Scientist: The target is a DUF1311 domain-containing protein from Geobacteraceae, possibly just one domain of it.

Target sequence: MRGLTITVCLLTILLTATSSHSALKITETDRIDDAYSACLDKSKGVTANMNNCSGDAISKMDKRMNQVYKALMEKLPKPKQELLKNTQRKWLAWRTTEQDLSYALDPNEGGTLQSVSAGGFAYEMLKRRVQELERYLNELEL

Starting binder: DDDDDFEDDLRYLIFYLTREVRKLVSKADKNGDNREEAFALLAQYYSLIHKLRRAAENGDSGGVEAIISQIENLISELEALADR

Backbone model:
Amino acid sequence: MRGLTITVCLLTILLTATSSHSALKITETDRIDDAYSACLDKSKGVTANMNNCSGDAISKMDKRMNQVYKALMEKLPKPKQELLKNTQRKWLAWRTTEQDLSYALDPNEGGTLQSVSAGGFAYEMLKRRVQELERYLNELEL
Amino acid sequence: DDDDDFEDDLRYLIFYLTREVRKLVSKADKNGDNREEAFALLAQYYSLIHKLRRAAENGDSGGVEAIISQIENLISELEALADR
């Protein structure tokens, strides 16, 4: 019954919520996400391949983060540049400690499942930050 | 703020599903020689989650429904594998 209950809740929530969105523009972040998904499809569950997929996606998303950060710095007046710089520095420090905590709390300690999961978590944290910075940039371009 | 509520609901759902999927993969891995198949399903799961997030962000309700169905089938496969 747990699986059926989850299914019903999923369909209800998603059907009611998805009707409010419409914009269909492919961004560089979306392309990195698609490439990661395609890499995982080709991995066939070989953990070395899955870890390579995550490493490549993280590297590309980090480059994207730096691109968006640079674009923001170029558009912001100097006092706001300092706010962004300080916030980004603190986010990078927080990311490191959050990754350590997530790894330590993983119930699958000491195995390849833990490693694969850590790669996925690291990617999602980074992607979320990039999307936050992109939202700031979009607001400035209005 | 319907978009904020939806994004939060989607995040909680994905967190719950991922936790359950990881439990099933761990069980299948420990209970037999099912490691390769379990990790193949895990890789497929992560790929589907990325596609799900993108479909939801784009307002592609048909895509969301199709991906949810694929995740349901995948979870059923994992449950069967974990019970062997």

How does this 84-residue minibinder sit on the target?

Colleague: It has three helices but no reliable docked position. All the structures and binding effects here are computed predictions, not measurements.

Scientist: The first round substitutes A40->Q in the binder's second helix. What happens?

Colleague: That is predicted to be neutral. The glutamine only grazes target loop residues K44 and G45, apparently too little to help, so the start remains the working design.

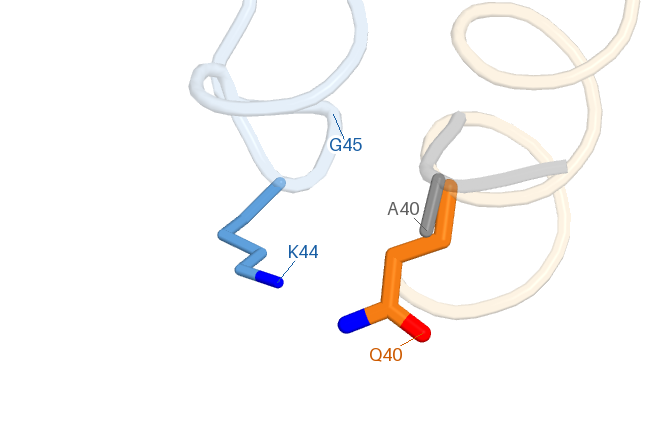
A40->Q beside target K44 and G45, with the old side chain gray, the new one orange and target residues blue. In every panel, a dashed line is a polar contact in that particular model; the text follows the consensus of the predictions, so the two can differ.

Scientist: What about A43->S/S47->Y/A56->T, all in that helix?

Colleague: Expect a weaker binder. Each side chain grows, but neither version docks convincingly, so contacts cannot explain the decline.

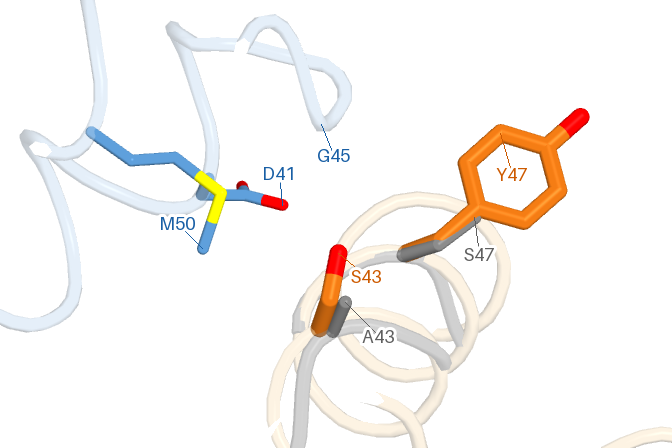
S47->Y and A43->S near target D41, G45 and M50, with the old binder overlaid on the new pose.

Scientist: And R22->S in the first helix?

Colleague: The prediction is neutral. Removing the long, positive side chain leaves the placement just as uncertain.

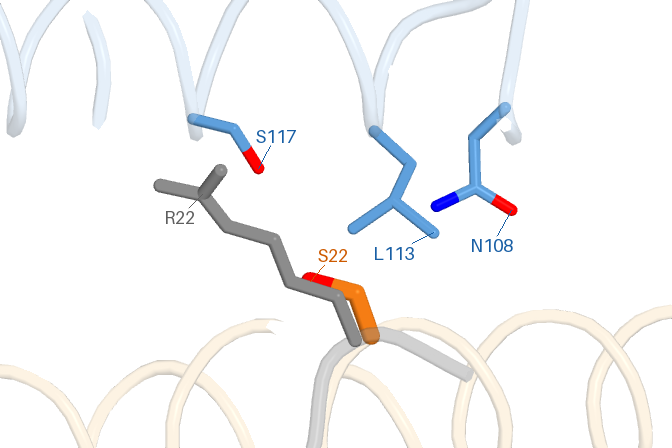
R22->S near target N108, L113 and S117.

Scientist: Suppose that position stays positive, in R22->K/A43->G/S47->A?

Colleague: The set is predicted to be deleterious, again without a dependable pose. Glycine can destabilize a helix, but its effect is not isolated here.

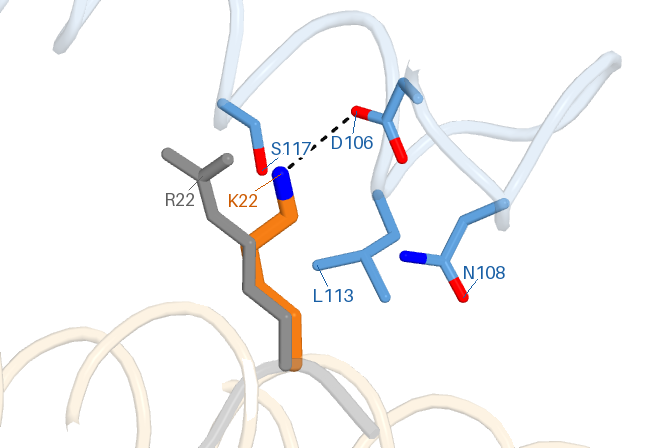
R22->K near target D106, N108, L113 and S117.

Scientist: How does F15->Q/R53->Q/S61->D fare, with a substitution in each helix?

Colleague: It is expected to be a stronger binder and becomes the working design. A defined pose emerges, in which binder Q53 hydrogen-bonds to target K127 and binder D61 to target S19, while binder Q15 has no consistent partner. Losing an arginine near a lysine may relieve repulsion, though the credit belongs to the set.

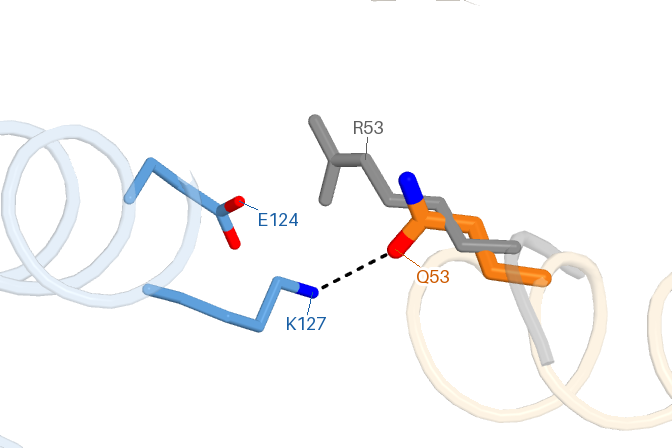
R53->Q beside target E124 and K127.

Scientist: What does D3->A do, near the start of the first helix?

Colleague: It comes out neutral in the predictions. Neither side chain engages the target consistently. Binder D61 loses its hydrogen bond to target S19, which suggests that bond is dispensable.

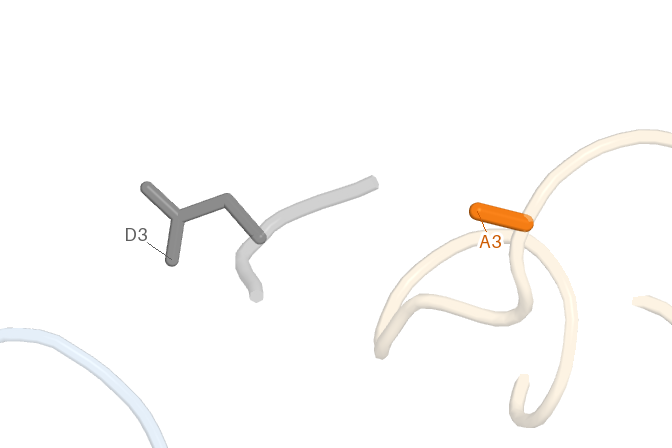
D3->A, with the old binder overlaid on the new pose and no target residue close enough to draw.

Scientist: Next is L17->E/V25->Y/E57->Y, across the first two helices.

Colleague: That is expected to be a much weaker binder, with no reliable pose. In the working design, binder L17 rests against target V8 and binder V25 against target L113. Adding charge and bulk at these nonpolar contacts may outweigh any relief from taking binder E57 away from the similarly negative target D30.

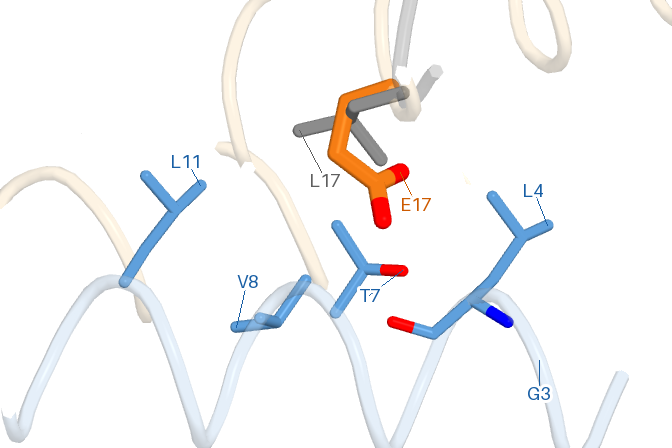
L17->E overlaid on the earlier pose, near target L4, T7, V8 and L11.

Scientist: And D9->N, in the first helix?

Colleague: No real change is predicted. Both residues lie against target L14, a contact that seems indifferent to the charge.

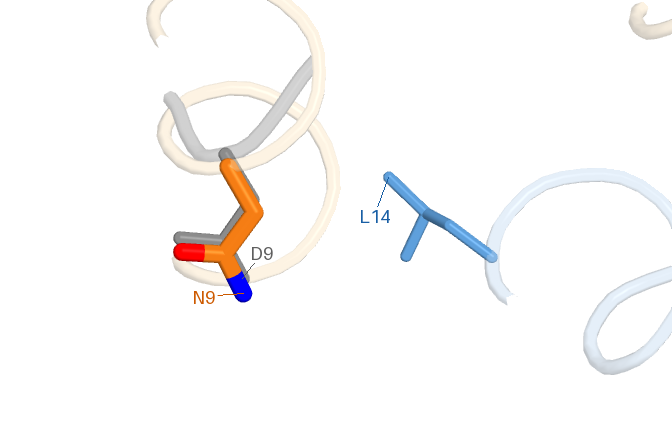
D9->N beside target L14.

Scientist: What about R11->Y/S47->N/I68->V, spanning all three helices?

Colleague: The predicted effect is strongly deleterious, and the docking becomes uncertain. Binder R11 sits against target R128 despite their shared charge, and binder I68 against target L11. Binder S47 hydrogen-bonds to target S37, including its backbone, and to D41. Asparagine may fit that network poorly, but the other substitutions could also be responsible.

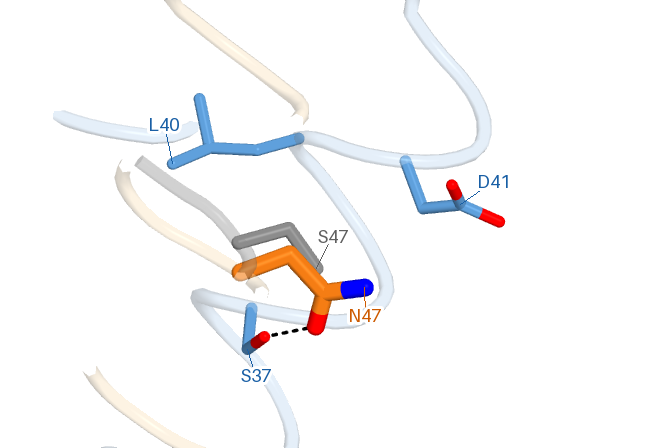
S47->N near target S37, L40 and D41.

Scientist: Take R54->Q alone, in the second helix.

Colleague: A weaker binder is expected. The arginine forms salt bridges with target D30 and D34, which uncharged glutamine cannot replace, and the pose is no longer well defined. This acidic patch appears to want a positive partner.

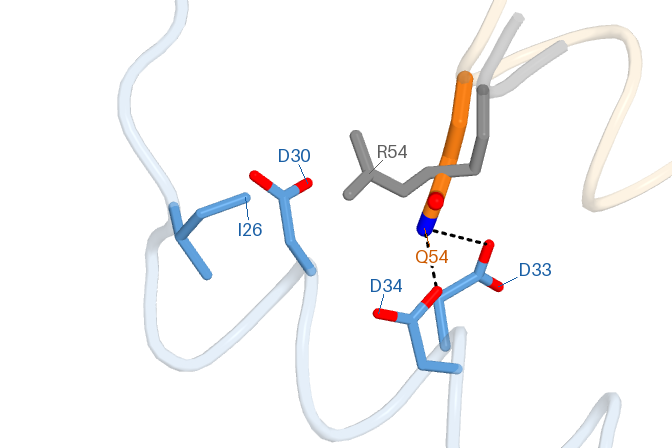
R54->Q near target I26, D30, D33 and D34.

Scientist: Does F6->W in the first helix make a difference?

Colleague: It is predicted to be neutral. The phenylalanine covers target L14, L15 and T18. Tryptophan gives up L15 but hydrogen-bonds to T18, perhaps an even trade. The bond from binder D61 to target S19 also disappears.

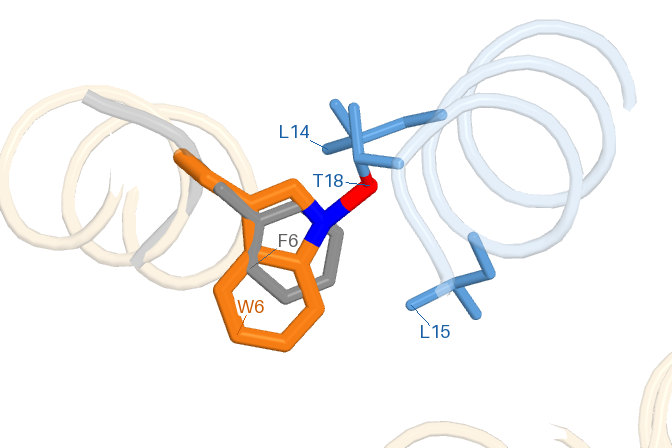
F6->W beside target L14, L15 and T18.

Scientist: What about reversing a charge in the second helix, with E57->K?

Colleague: This is predicted to be beneficial, and it joins the working design. Where glutamate faces the negative target D30, lysine forms a salt bridge and also lies against target L24. Turning repulsion into attraction probably outweighs the losses: binder R54 gives up its bridge to target D30 and its packing against D34, and binder H50 its packing against target S37.

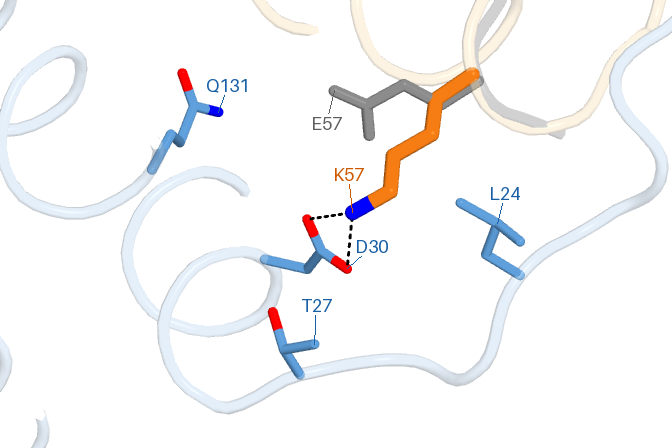
E57->K near target L24, T27, D30 and Q131.

Scientist: And D3->E, back in the first helix?

Colleague: Predicted binding is about the same. Like aspartate and alanine, glutamate finds no lasting partner there.

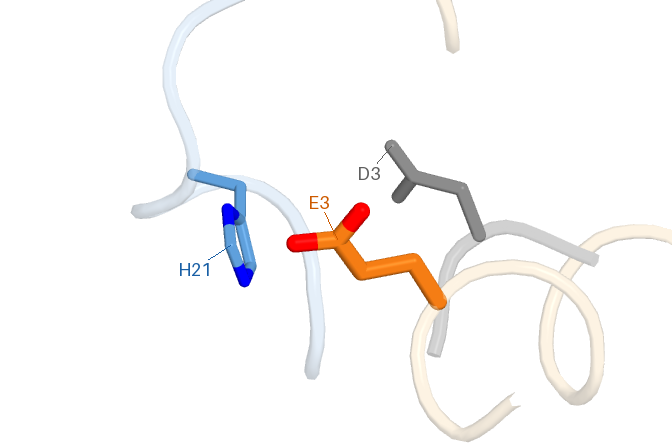
D3->E near target H21.

Scientist: How about L13->I, further along that helix?

Colleague: That is also predicted to be neutral. The side chain keeps target L10 and L11 and trades T7 for L14, so either hydrophobic shape seems acceptable. Binder A56 loses contact with target L15, and binder D61 and V64 with target T16, at no clear cost.

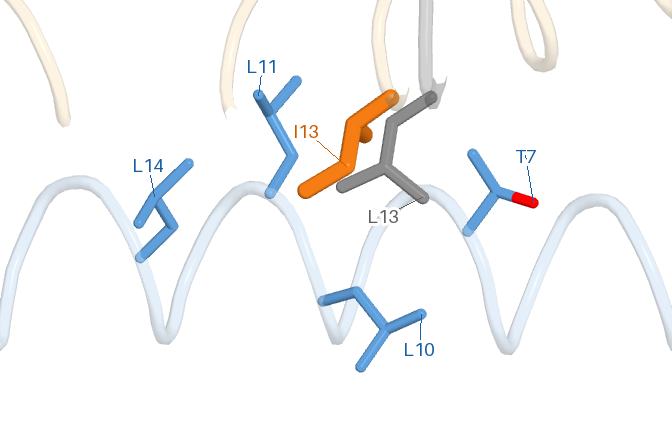
L13->I among target T7, L10, L11 and L14.

Scientist: What does A43->L do in the second helix?

Colleague: It is expected to make a far weaker binder. The alanine sits against target M50, and with leucine no convincing pose remains. The likely reason is too little room for the larger side chain.

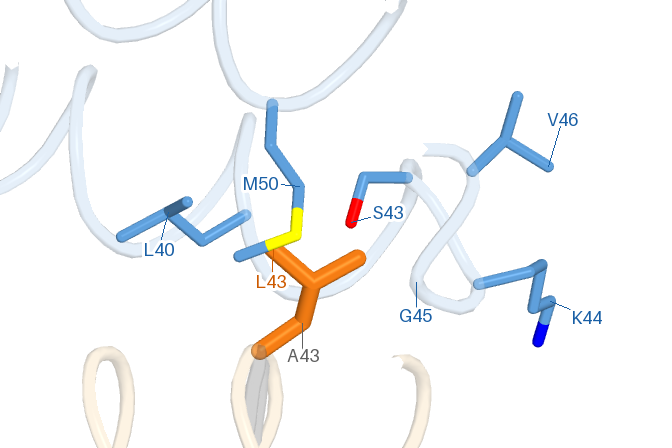
A43->L overlaid on the earlier pose, near target L40, S43, K44, G45 and M50.

Scientist: And H50->Y, in the same helix?

Colleague: A much stronger binder is expected, so this becomes the working design. The histidine contacts target D33, Y36 and Y123 and hydrogen-bonds to D33. Tyrosine keeps that packing, extends it to target E124 and hydrogen-bonds there instead. Its longer reach and hydroxyl seem to suit this mixed aromatic and acidic site.

Nearby, binder F39 gains contact with target T112, binder S47 packs against target S37, and binder K57 forms a backbone hydrogen bond with target L24. Binder R54 loses its packing against target D30.

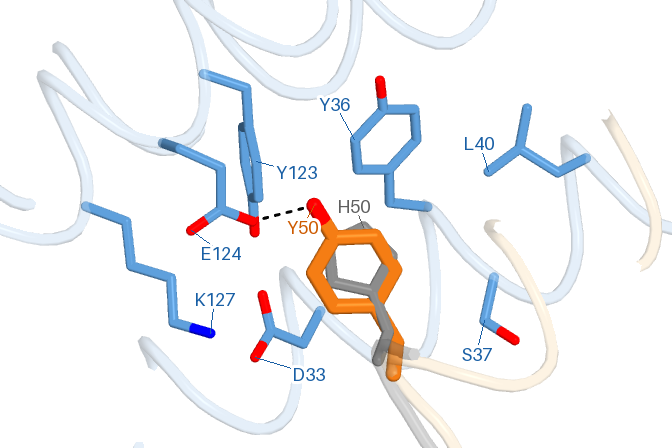
H50->Y among target D33, Y36, Y123 and E124.

Scientist: What about F6->M/F39->R/A43->V, in the first two helices?

Colleague: Together they are predicted to be highly deleterious, leaving the placement unresolved. They remove the ring of binder F6 from target L14, L15 and T18, and that of binder F39 from target G45, T47, T112 and L113. Valine may also crowd target M50, as leucine seems to, but the effects cannot be separated.

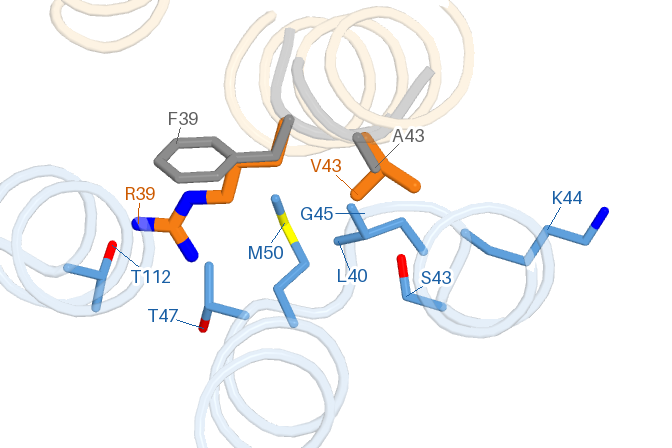
F39->R and A43->V overlaid on the earlier pose, near target G45, T47, M50 and T112.

Scientist: And F6->W/Y50->F/V64->Q, one in each helix?

Colleague: Expect a much weaker binder, though it still docks. Binder F50 stays in the aromatic site but has no hydroxyl to bond with target E124. Binder W6 retains only target T18, and binder Q64 just brushes target L15, where valine packs against L15 and T16. The salt bridge from binder D4 to target R135 also goes. Since F6->W alone is predicted neutral in an earlier design, the other substitutions are likelier causes.

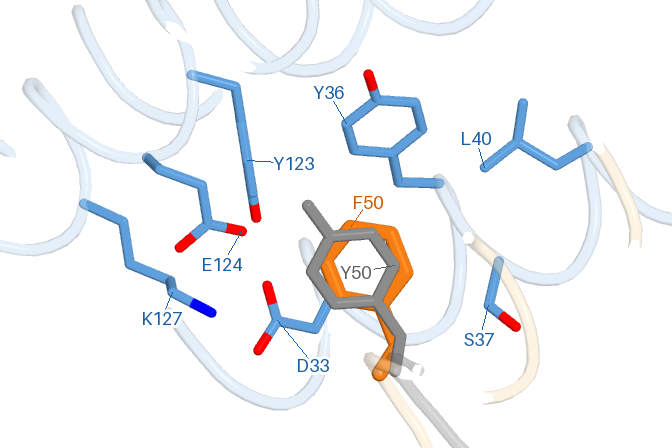
Y50->F among target D33, Y36, S37, L40, Y123 and E124.

Scientist: How does L17->E/V25->I/D61->G do, in the first and third helices?

Colleague: It is predicted to be deleterious. Binder L17 only skims target L4, T7, V8 and L11, while glutamate meets target I6. Binder I25 keeps the contact with target L113, but binder G61 loses that with target T16. Binder F6 trades target L15 and T18 for A17, which suggests a shifted fit. A charge on a greasy surface or a glycine in a helix could each contribute.

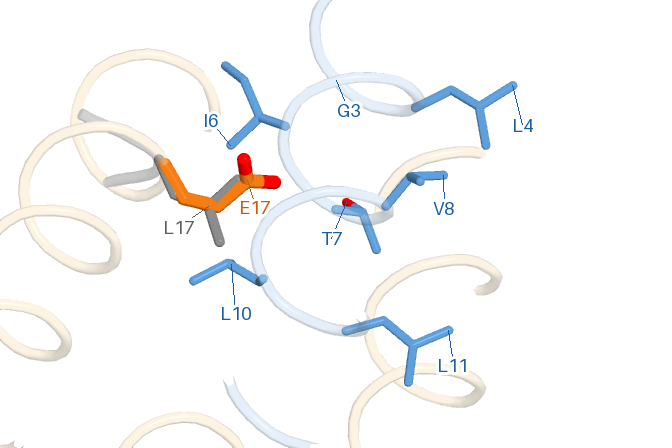
L17->E near target L4, I6, T7, V8 and L11.

Scientist: Which design is best overall?

Colleague: The one carrying F15->Q/H50->Y/R53->Q/E57->K/S61->D. It is expected to be a far stronger binder than the start, and its modeled interface is well defined.

Final binder: DDDDDFEDDLRYLIQYLTREVRKLVSKADKNGDNREEAFALLAQYYSLIYKLQRAAKNGDDGGVEAIISQIENLISELEALADR

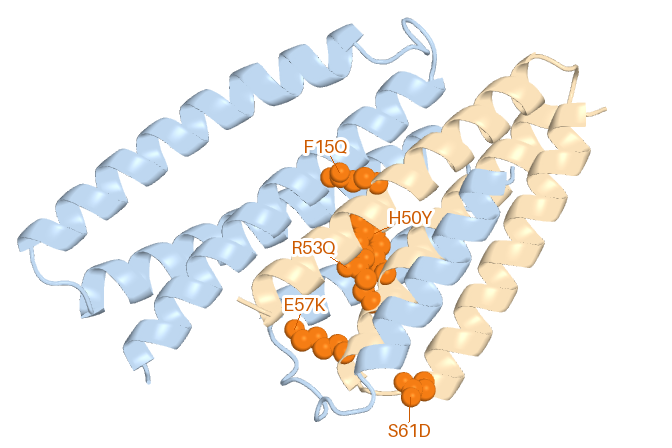
The whole final complex, with the target pale blue, the binder pale orange and side chains that differ from the start as orange spheres.

Scientist: So what does this target want from a binder?

Colleague: The predictions favor a second helix that matches both charge and shape. The best evidence, from single substitutions, is for binder Y50 among target Y36, Y123 and E124, positive binder R54 and K57 facing target D34 and D30, and a small binder A43 against target M50.

With less direct support, they favor binder S47 for hydrogen bonds to target S37 and D41, uncharged binder Q53 beside target K127, and aromatic binder F39 near target T112 and L113. Hydrophobic binder residues such as F6, L10, L13, V64 and I68 cover the target's greasy N-terminal helix. Binder position 3 tolerates the substitutions tried, while 6, 9 and 13 accept similar side chains.

They argue against bulk at binder position 43, losing the positive charge at 54 and placing an acid at 57. More tentatively, avoid removing the hydroxyl at 50 or putting charged or polar groups into the nonpolar contacts at 17, 39 and 64.